# Exploring an antibody's fit to a Marinomonas RCK domain protein

The starting design is an antibody Fv set against loops and helices of its target, an RCK N-terminal domain-containing protein from Marinomonas.

Target sequence: MNWLRKIGEQWFLKSKSLPKIIIVGIDTHCYQLAQTLIEHKDAEVVAFIDDEPWTNRTELLGAKVHYPSDMAALVTRKQVRLIIDFDTSEQVPESIQQELQSLPVEQIVLSHAMPQPLTCWRTQILEQLK

Starting design: VH: QVQLQESGPGLVKPSETLSLTCTVSGFDIDLGKWHWVRQAPGKGLEWLGVILITGLTNYNTPFTSRLTISVDTSKNQFSLKLSSVTAADTAVYYCARAEERALAHWGQGTLVTVSS VL: EIVLTQSPDFQSVTPKEKVTITCRASQSVGNLLHWYQQKPDQSPKLLIKHASTLESGIPSRFSGSGSGTDFTLTINSLEAEDAATYYCQQSASSVYTFGQGTKLEIK

Predicted starting complex, target first:
Amino acid sequence: MNWLRKIGEQWFLKSKSLPKIIIVGIDTHCYQLAQTLIEHKDAEVVAFIDDEPWTNRTELLGAKVHYPSDMAALVTRKQVRLIIDFDTSEQVPESIQQELQSLPVEQIVLSHAMPQPLTCWRTQILEQLK
Amino acid sequence: QVQLQESGPGLVKPSETLSLTCTVSGFDIDLGKWHWVRQAPGKGLEWLGVILITGLTNYNTPFTSRLTISVDTSKNQFSLKLSSVTAADTAVYYCARAEERALAHWGQGTLVTVSS
Amino acid sequence: EIVLTQSPDFQSVTPKEKVTITCRASQSVGNLLHWYQQKPDQSPKLLIKHASTLESGIPSRFSGSGSGTDFTLTINSLEAEDAATYYCQQSASSVYTFGQGTKLEIK
Repeated sequence: MNWLRKIGEQWFLKSKSLPKIIIVGIDTHCYQLAQTLIEHKDAEVVAFIDDEPWTNRTELLGAKVHYPSDMAALVTRKQVRLIIDFDTSEQVPESIQQELQSLPVEQIVLSHAMPQPLTCWRTQILEQLK
Repeated sequence: QVQLQESGPGLVKPSETLSLTCTVSGFDIDLGKWHWVRQAPGKGLEWLGVILITGLTNYNTPFTSRLTISVDTSKNQFSLKLSSVTAADTAVYYCARAEERALAHWGQGTLVTVSS
Repeated sequence: EIVLTQSPDFQSVTPKEKVTITCRASQSVGNLLHWYQQKPDQSPKLLIKHASTLESGIPSRFSGSGSGTDFTLTINSLEAEDAATYYCQQSASSVYTFGQGTKLEIK
């Protein structure tokens, strides 16, 4: 009987759940960032945030679009680890920001002012998820 | 900064398809919500619809069967097609970009006349 | 559909006077009500967003107020260049709508 193989099989079969994230925004850079994170298996996108009624409850990359007012419930119910927002966005009102500050969730604000943003953004997100 | 310019045929025959293109400069089309609005001569403004770069669209109710808005990121352009036009579709057509759900940037407009 | 009704449809005004234009929505739009100026043969120009926020580069004689269903655009000291048609517009529903317009002329 090979004990090393059994130990390796149990360790290899240990499932890991991906950290759960919310992305604020539904424009192209949000879509591309989400797609990159999903393809590399870095995170699970549980929601996108947009404040327009016509986008609400639509689906992007397997996740639904929600209002900013839904964020606190999503964070709590889904155990969201990280909220990703952008420096050009004003989607999340201050009252919602204050509500989120009382929850065990991190936020990161990404900048559009860089030449290869997807790679830089992914690196920052992976660092924050550690 | 952001500049929008409509282009396309100024004359369209009844029952044909009206086709316009908005060329965006001074801003990346990837960052925004892109609208079409029209104004019949001597009349008010009428919102037609919006597109995100992802292809997600929303149209004003009377136009849902005739209107198609599309985007071409390689050309930094978005386009409007309105099928089965009549004289009632004669208007100045504007493209616009929203900021914070307000239409902050407008093209100069292009008149399209529907006539035999 | 949210209907926006402007008042008056037309007003002839004297320079330096205060002008008030109203916009009434058929249902609440919160603060998602915007004002545009359109001069003859020109594109609309955003004046005020979110009921009361003055757009960059717009003269301070313009102001907006209101929330819910009743909104007002005010020009505190009318200039000759303010002769134009003014539109309110809501973005609270999936379908954006404009008011019918208010034309200002100079006496």

Numbering runs sequentially along each chain, with no antibody scheme applied. Heavy V50, L52, L56 and N58 gather around target W54, together with light S94. Heavy K33, heavy R101 and light Y96 face the target's acidic stretch of D50, D51 and E52, while CDR-H1 rests against target T28, H29 and H112.

All structures and binding effects here are computed, not measured.

## Step 1: Heavy L56R

Q: Heavy L56, in CDR-H2, lies against target W54 and T55. Does L56R make the binder stickier?

A: No, it is predicted to be less sticky, and the starting design remains the current lead. The model cannot place the arginine reliably. A charged, flexible side chain may cover the tryptophan less well than leucine does.

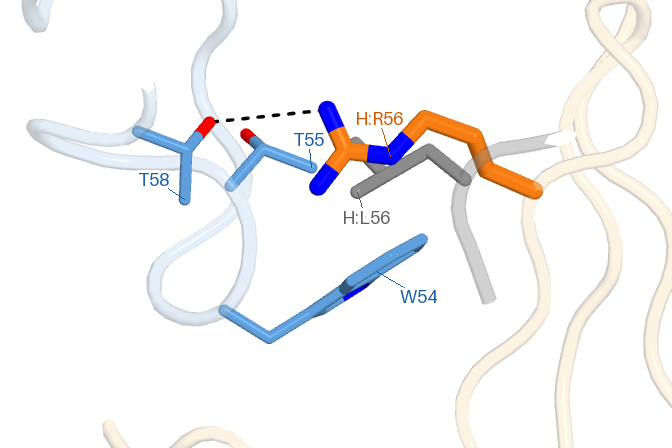
Heavy L56R, with the old side chain in gray, the new one in orange, and target W54, T55 and T58 in blue. The close-ups each come from a single predicted structure, whose polar contacts are dashed; the text counts only contacts that most of the models share.

## Step 2: Light Y96K

Q: Light Y96, in CDR-L3, hydrogen-bonds to target E52. What would you expect from Y96K?

A: Expect weaker binding, so tyrosine stays. Lysine could in principle pair with the glutamate, but no dependable structure supports that. The aromatic ring may help shape the binding site where the heavy and light chains meet.

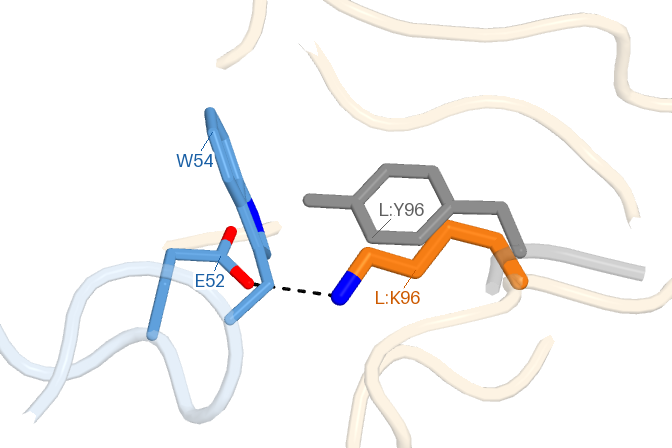
Light Y96K beside target E52 and W54.

## Step 3: Heavy R101F

Q: Heavy R101, in CDR-H3, rests on target D51 and E52, forms salt bridges with them and hydrogen-bonds to the D51 backbone. Verdict on R101F?

A: Strongly detrimental in the prediction, and not kept. The ring's position is uncertain, but phenylalanine offers neither a positive charge nor a side-chain hydrogen-bond donor, which probably makes it a poor partner for this acidic loop.

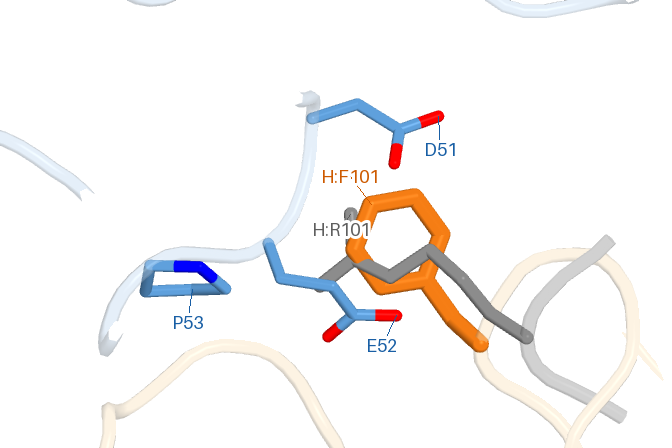
Heavy R101F with target D51, E52 and P53.

## Step 4: Heavy T54I

Q: Heavy T54, in CDR-H2, only grazes target I26. Is T54I expected to keep, gain or lose binding?

A: It is expected to gain binding and becomes the current lead. Isoleucine reaches target T28, Y31 and L60, and heavy D30 gains a backbone-to-backbone hydrogen bond with target T28. Covering this largely nonpolar patch seems to outweigh the contacts lost between heavy L52 and target W54, and between heavy L56 and target T55.

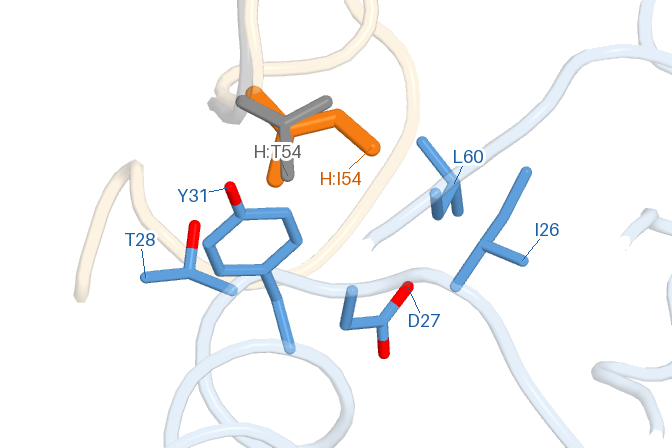
Heavy T54I among target I26, D27, T28, Y31 and L60.

## Step 5: Heavy V50Y

Q: Heavy V50, in CDR-H2, touches target W54. What does V50Y do to affinity?

A: It sharply reduces predicted affinity, so valine stays. No trustworthy placement emerges for tyrosine. With several binder side chains already surrounding the tryptophan, there may be no room for a large ring.

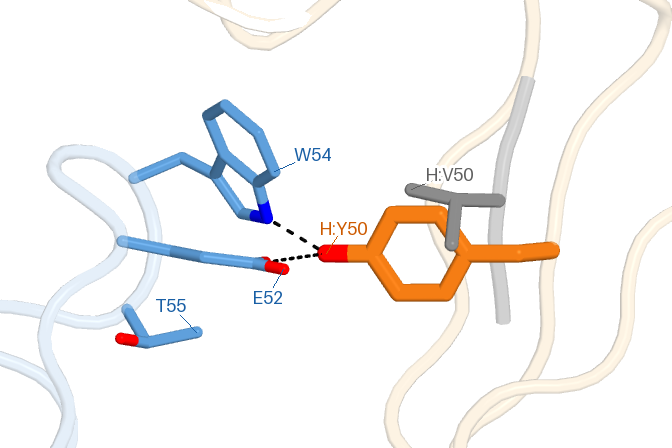
Heavy V50Y near target E52, W54 and T55.

## Step 6: Heavy R101I

Q: In the current lead, heavy R101 lies along target D51 and E52, bonding to the backbone of the former and pairing with the charge of the latter. Does R101I make the binder stickier?

A: No, it is modelled as far less sticky and is set aside. Its contacts are unresolved. Like phenylalanine, isoleucine cannot supply arginine's polar interactions, a likely part of the cost.

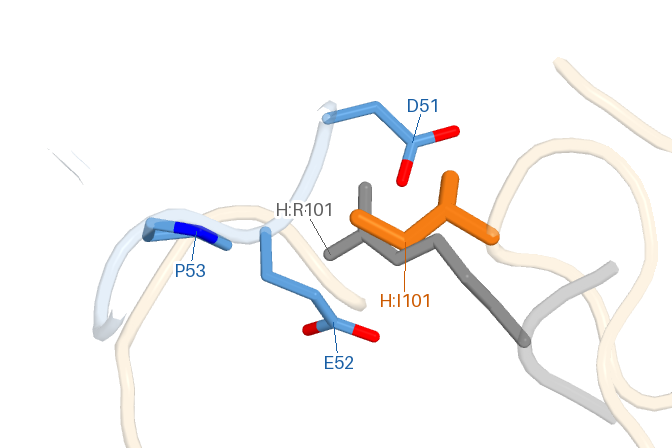
Heavy R101I alongside target D51, E52 and P53.

## Step 7: Heavy D30L

Q: Heavy D30, in CDR-H1, sits against target T28, and their backbones share a hydrogen bond. What would you expect from D30L?

A: Expect roughly unchanged binding, so the current lead stands. Leucine preserves those contacts and adds a hydrogen bond from its backbone to target T28. Heavy K33 regains a salt bridge with target E52, and heavy L52 meets target W54 again. The contacts do not explain why these additions bring no net benefit.

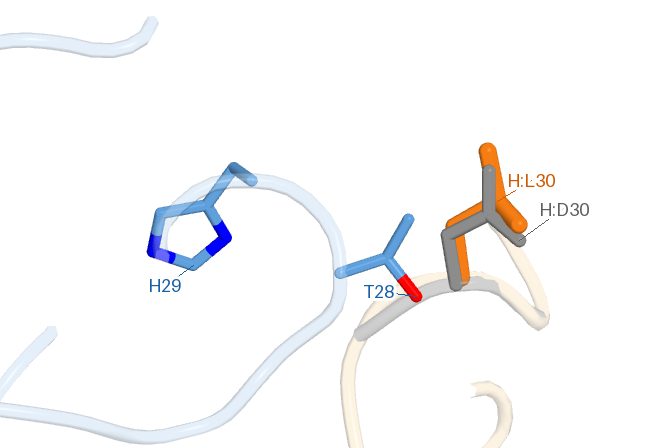
Heavy D30L next to target T28 and H29.

## Step 8: Heavy D30G

Q: Heavy D30 still touches target T28 and bonds to its backbone. Verdict on D30G?

A: Beneficial, as computed, and carried into the current lead. Glycine gives up the packing but keeps the bond between backbones and adds another to target T28, while heavy K33 pairs with target E52. Leucine gained these bonds too, so the advantage may come from glycine's small size or backbone freedom.

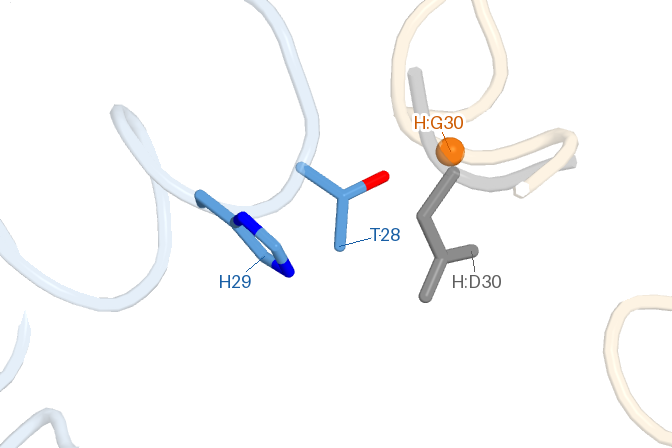
Heavy D30G with target T28 and H29.

## Step 9: Heavy R101K

Q: Heavy R101 packs against target D51 and E52, with a hydrogen bond to the D51 backbone and a salt bridge to E52. Should R101K keep, gain or lose binding?

A: It is predicted to lose a great deal, and arginine stays. Lysine makes the same kinds of contact with the same residues, so the contacts leave the drop unexplained. Taken with the phenylalanine and isoleucine results, this suggests that arginine's broad, flat guanidinium group matters beyond its charge.

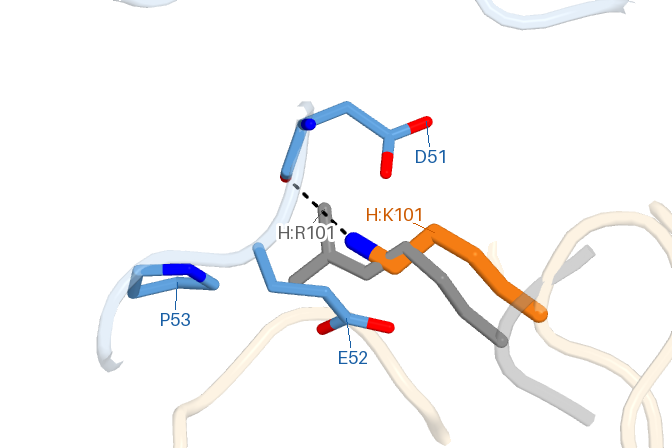
Heavy R101K beside target D51, E52 and P53.

## Step 10: Heavy L31F

Q: Heavy L31, in CDR-H1, leans on target D27 and H29. What does L31F do to affinity?

A: It lowers computed affinity and is not adopted. Phenylalanine keeps target H29 and reaches target F86, H112 and W121, but leaves D27. The larger ring may sit less comfortably despite its wider reach.

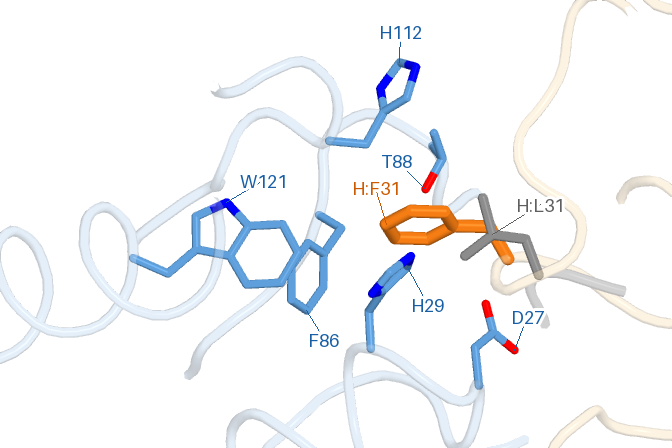
Heavy L31F among target D27, H29, F86, T88, H112 and W121.

## Step 11: Light Y96W

Q: Light Y96 retains its hydrogen bond to target E52. Does Y96W make the binder stickier?

A: Yes, it is predicted to be stickier and joins the current lead. Tryptophan only brushes target E52, heavy R101 loses its salt bridge to that residue, and heavy E100 stops packing against target E90. These changes do not account for the gain. Since lysine fared worse here, aromatic bulk may support the binding loops.

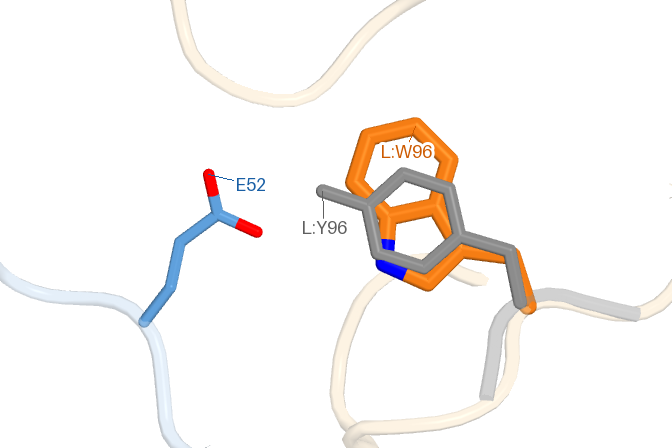
Light Y96W near target E52.

## Step 12: Heavy T57V

Q: Heavy T57, in CDR-H2, makes only glancing contact with target W54. What would you expect from T57V?

A: Expect much the same binding, so threonine stays. Valine is equally peripheral, although heavy I54 picks up contact with target I26. Swapping similarly sized side chains at the edge of the interface probably changes little.

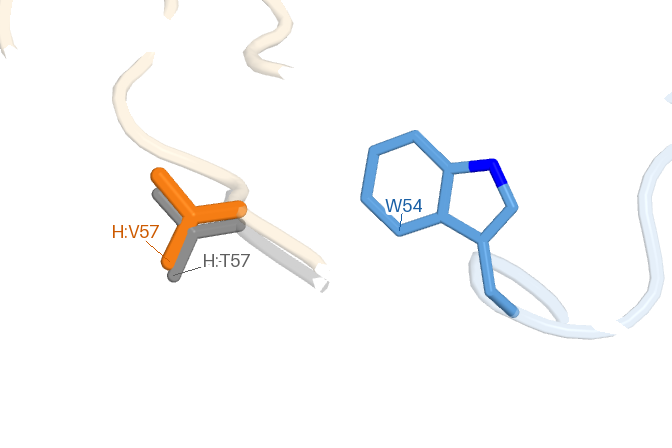
Heavy T57V with target W54.

## Step 13: Heavy I53G

Q: In the current lead, heavy I53 of CDR-H2 scarcely reaches target T28. Verdict on I53G?

A: Highly beneficial in the prediction, and this variant becomes the current lead. Glycine itself hardly meets target T28, but heavy L31 now contacts target H112, heavy L52 contacts target W54, and heavy I54 contacts target I26. Removing a branched side chain may let the loop and its neighbours settle closer.

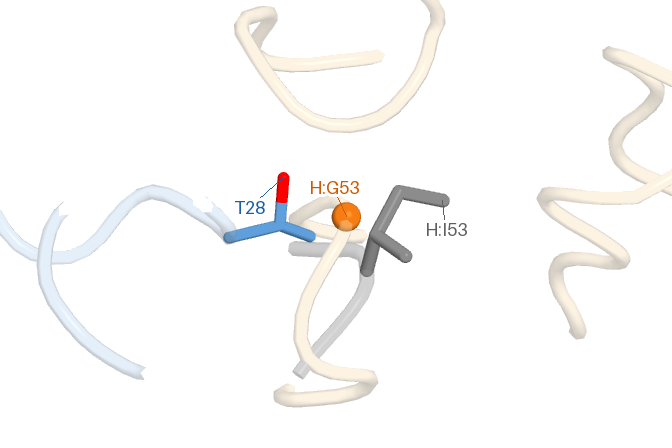
Heavy I53G next to target T28.

## Step 14: Heavy E100K

Q: Heavy E100, in CDR-H3, holds its negative charge near that of target E90. Is E100K expected to keep, gain or lose binding?

A: It is expected to keep about the same binding, leaving the current lead unchanged. Lysine rests against target E90 and forms a salt bridge with it. Water may screen these charges, or the cost of ordering the lysine may cancel the attraction.

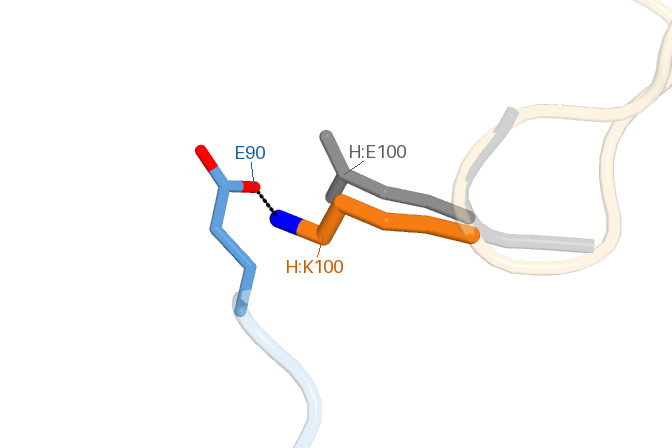
Heavy E100K beside target E90.

## Step 15: Light S94M

Q: Light S94, in CDR-L3, touches target W54 and hydrogen-bonds to its backbone. What does S94M do to affinity?

A: It leaves modelled affinity about where it is, and serine stays. Methionine lies against target P53 and W54 but loses the hydrogen bond, plausibly an even trade.

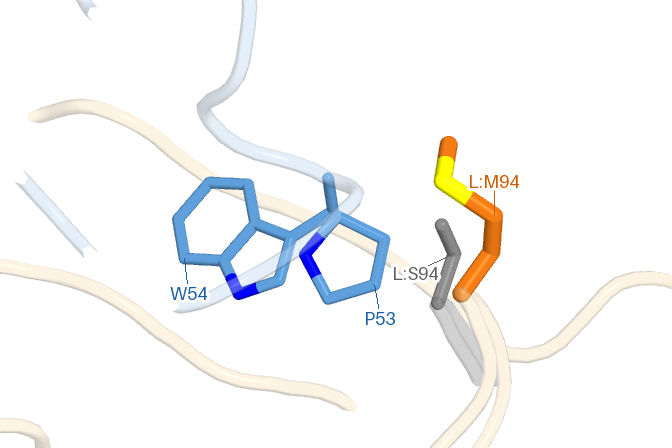
Light S94M alongside target P53 and W54.

## Step 16: Heavy I54Y

Q: Heavy I54 nestles among target I26, D27, T28, Y31 and L60. Does I54Y make the binder stickier?

A: No, it is predicted to be much less sticky, so isoleucine stays. Tyrosine retains only target I26 and L60. Its long, flat side chain apparently fits this patch poorly, while threonine seems too small or polar to cover it.

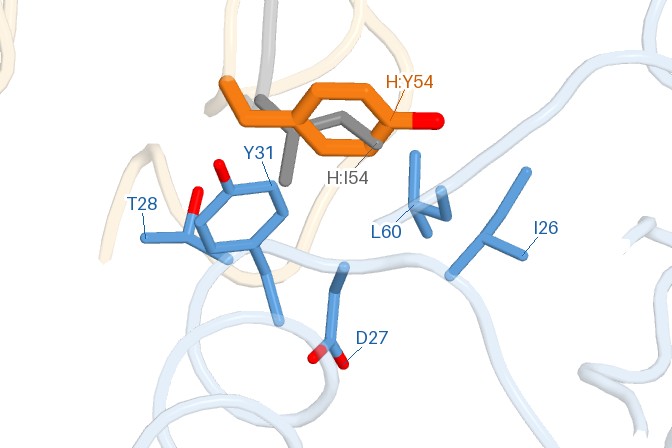
Heavy I54Y with target I26, D27, T28, Y31 and L60.

## The best design and what the target wants

The best design of the series carries heavy D30G+I53G+T54I and light Y96W. It is predicted to bind far better than the start, and its interface is modelled with confidence.

Final design: VH: QVQLQESGPGLVKPSETLSLTCTVSGFDIGLGKWHWVRQAPGKGLEWLGVILGIGLTNYNTPFTSRLTISVDTSKNQFSLKLSSVTAADTAVYYCARAEERALAHWGQGTLVTVSS VL: EIVLTQSPDFQSVTPKEKVTITCRASQSVGNLLHWYQQKPDQSPKLLIKHASTLESGIPSRFSGSGSGTDFTLTINSLEAEDAATYYCQQSASSVWTFGQGTKLEIK

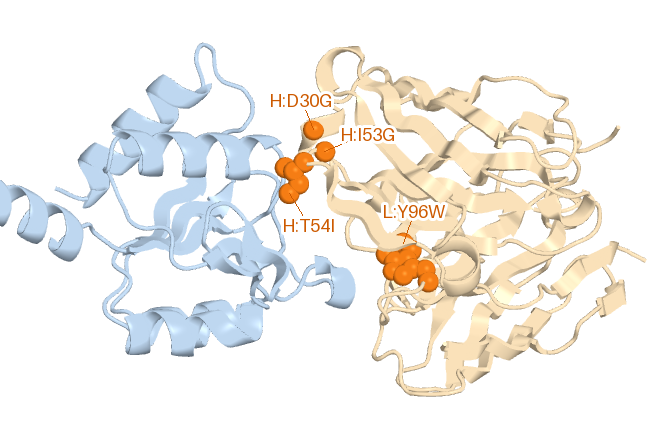
The whole final complex, with the target in pale blue, the binder in pale orange and side chains that differ from the start as orange spheres.

At the target's acidic stretch, the predictions favor arginine specifically at heavy 101. In the final model it bonds to both the backbone and side chain of target D51, while heavy K33 pairs with target D50 and E52. Nearby, light 96 does best with tryptophan, even without a hydrogen bond to the target.

Around target W54, the favored design keeps heavy V50, L52, L56 and N58, along with light S94. The patch around target I26, Y31 and L60 prefers a branched, nonpolar isoleucine at heavy 54. Near target T28, glycine is favored at heavy 30 and 53, probably because it lets the loops fit closely, and leucine suits heavy 31.

The predictions argue against replacing heavy R101, even with lysine, against bulky rings at heavy 31, 50 and 54, and against positive side chains at heavy 56 and light 96. Heavy 57, heavy 100 and light 94 tolerate the alternatives tried, but gain nothing clear from them.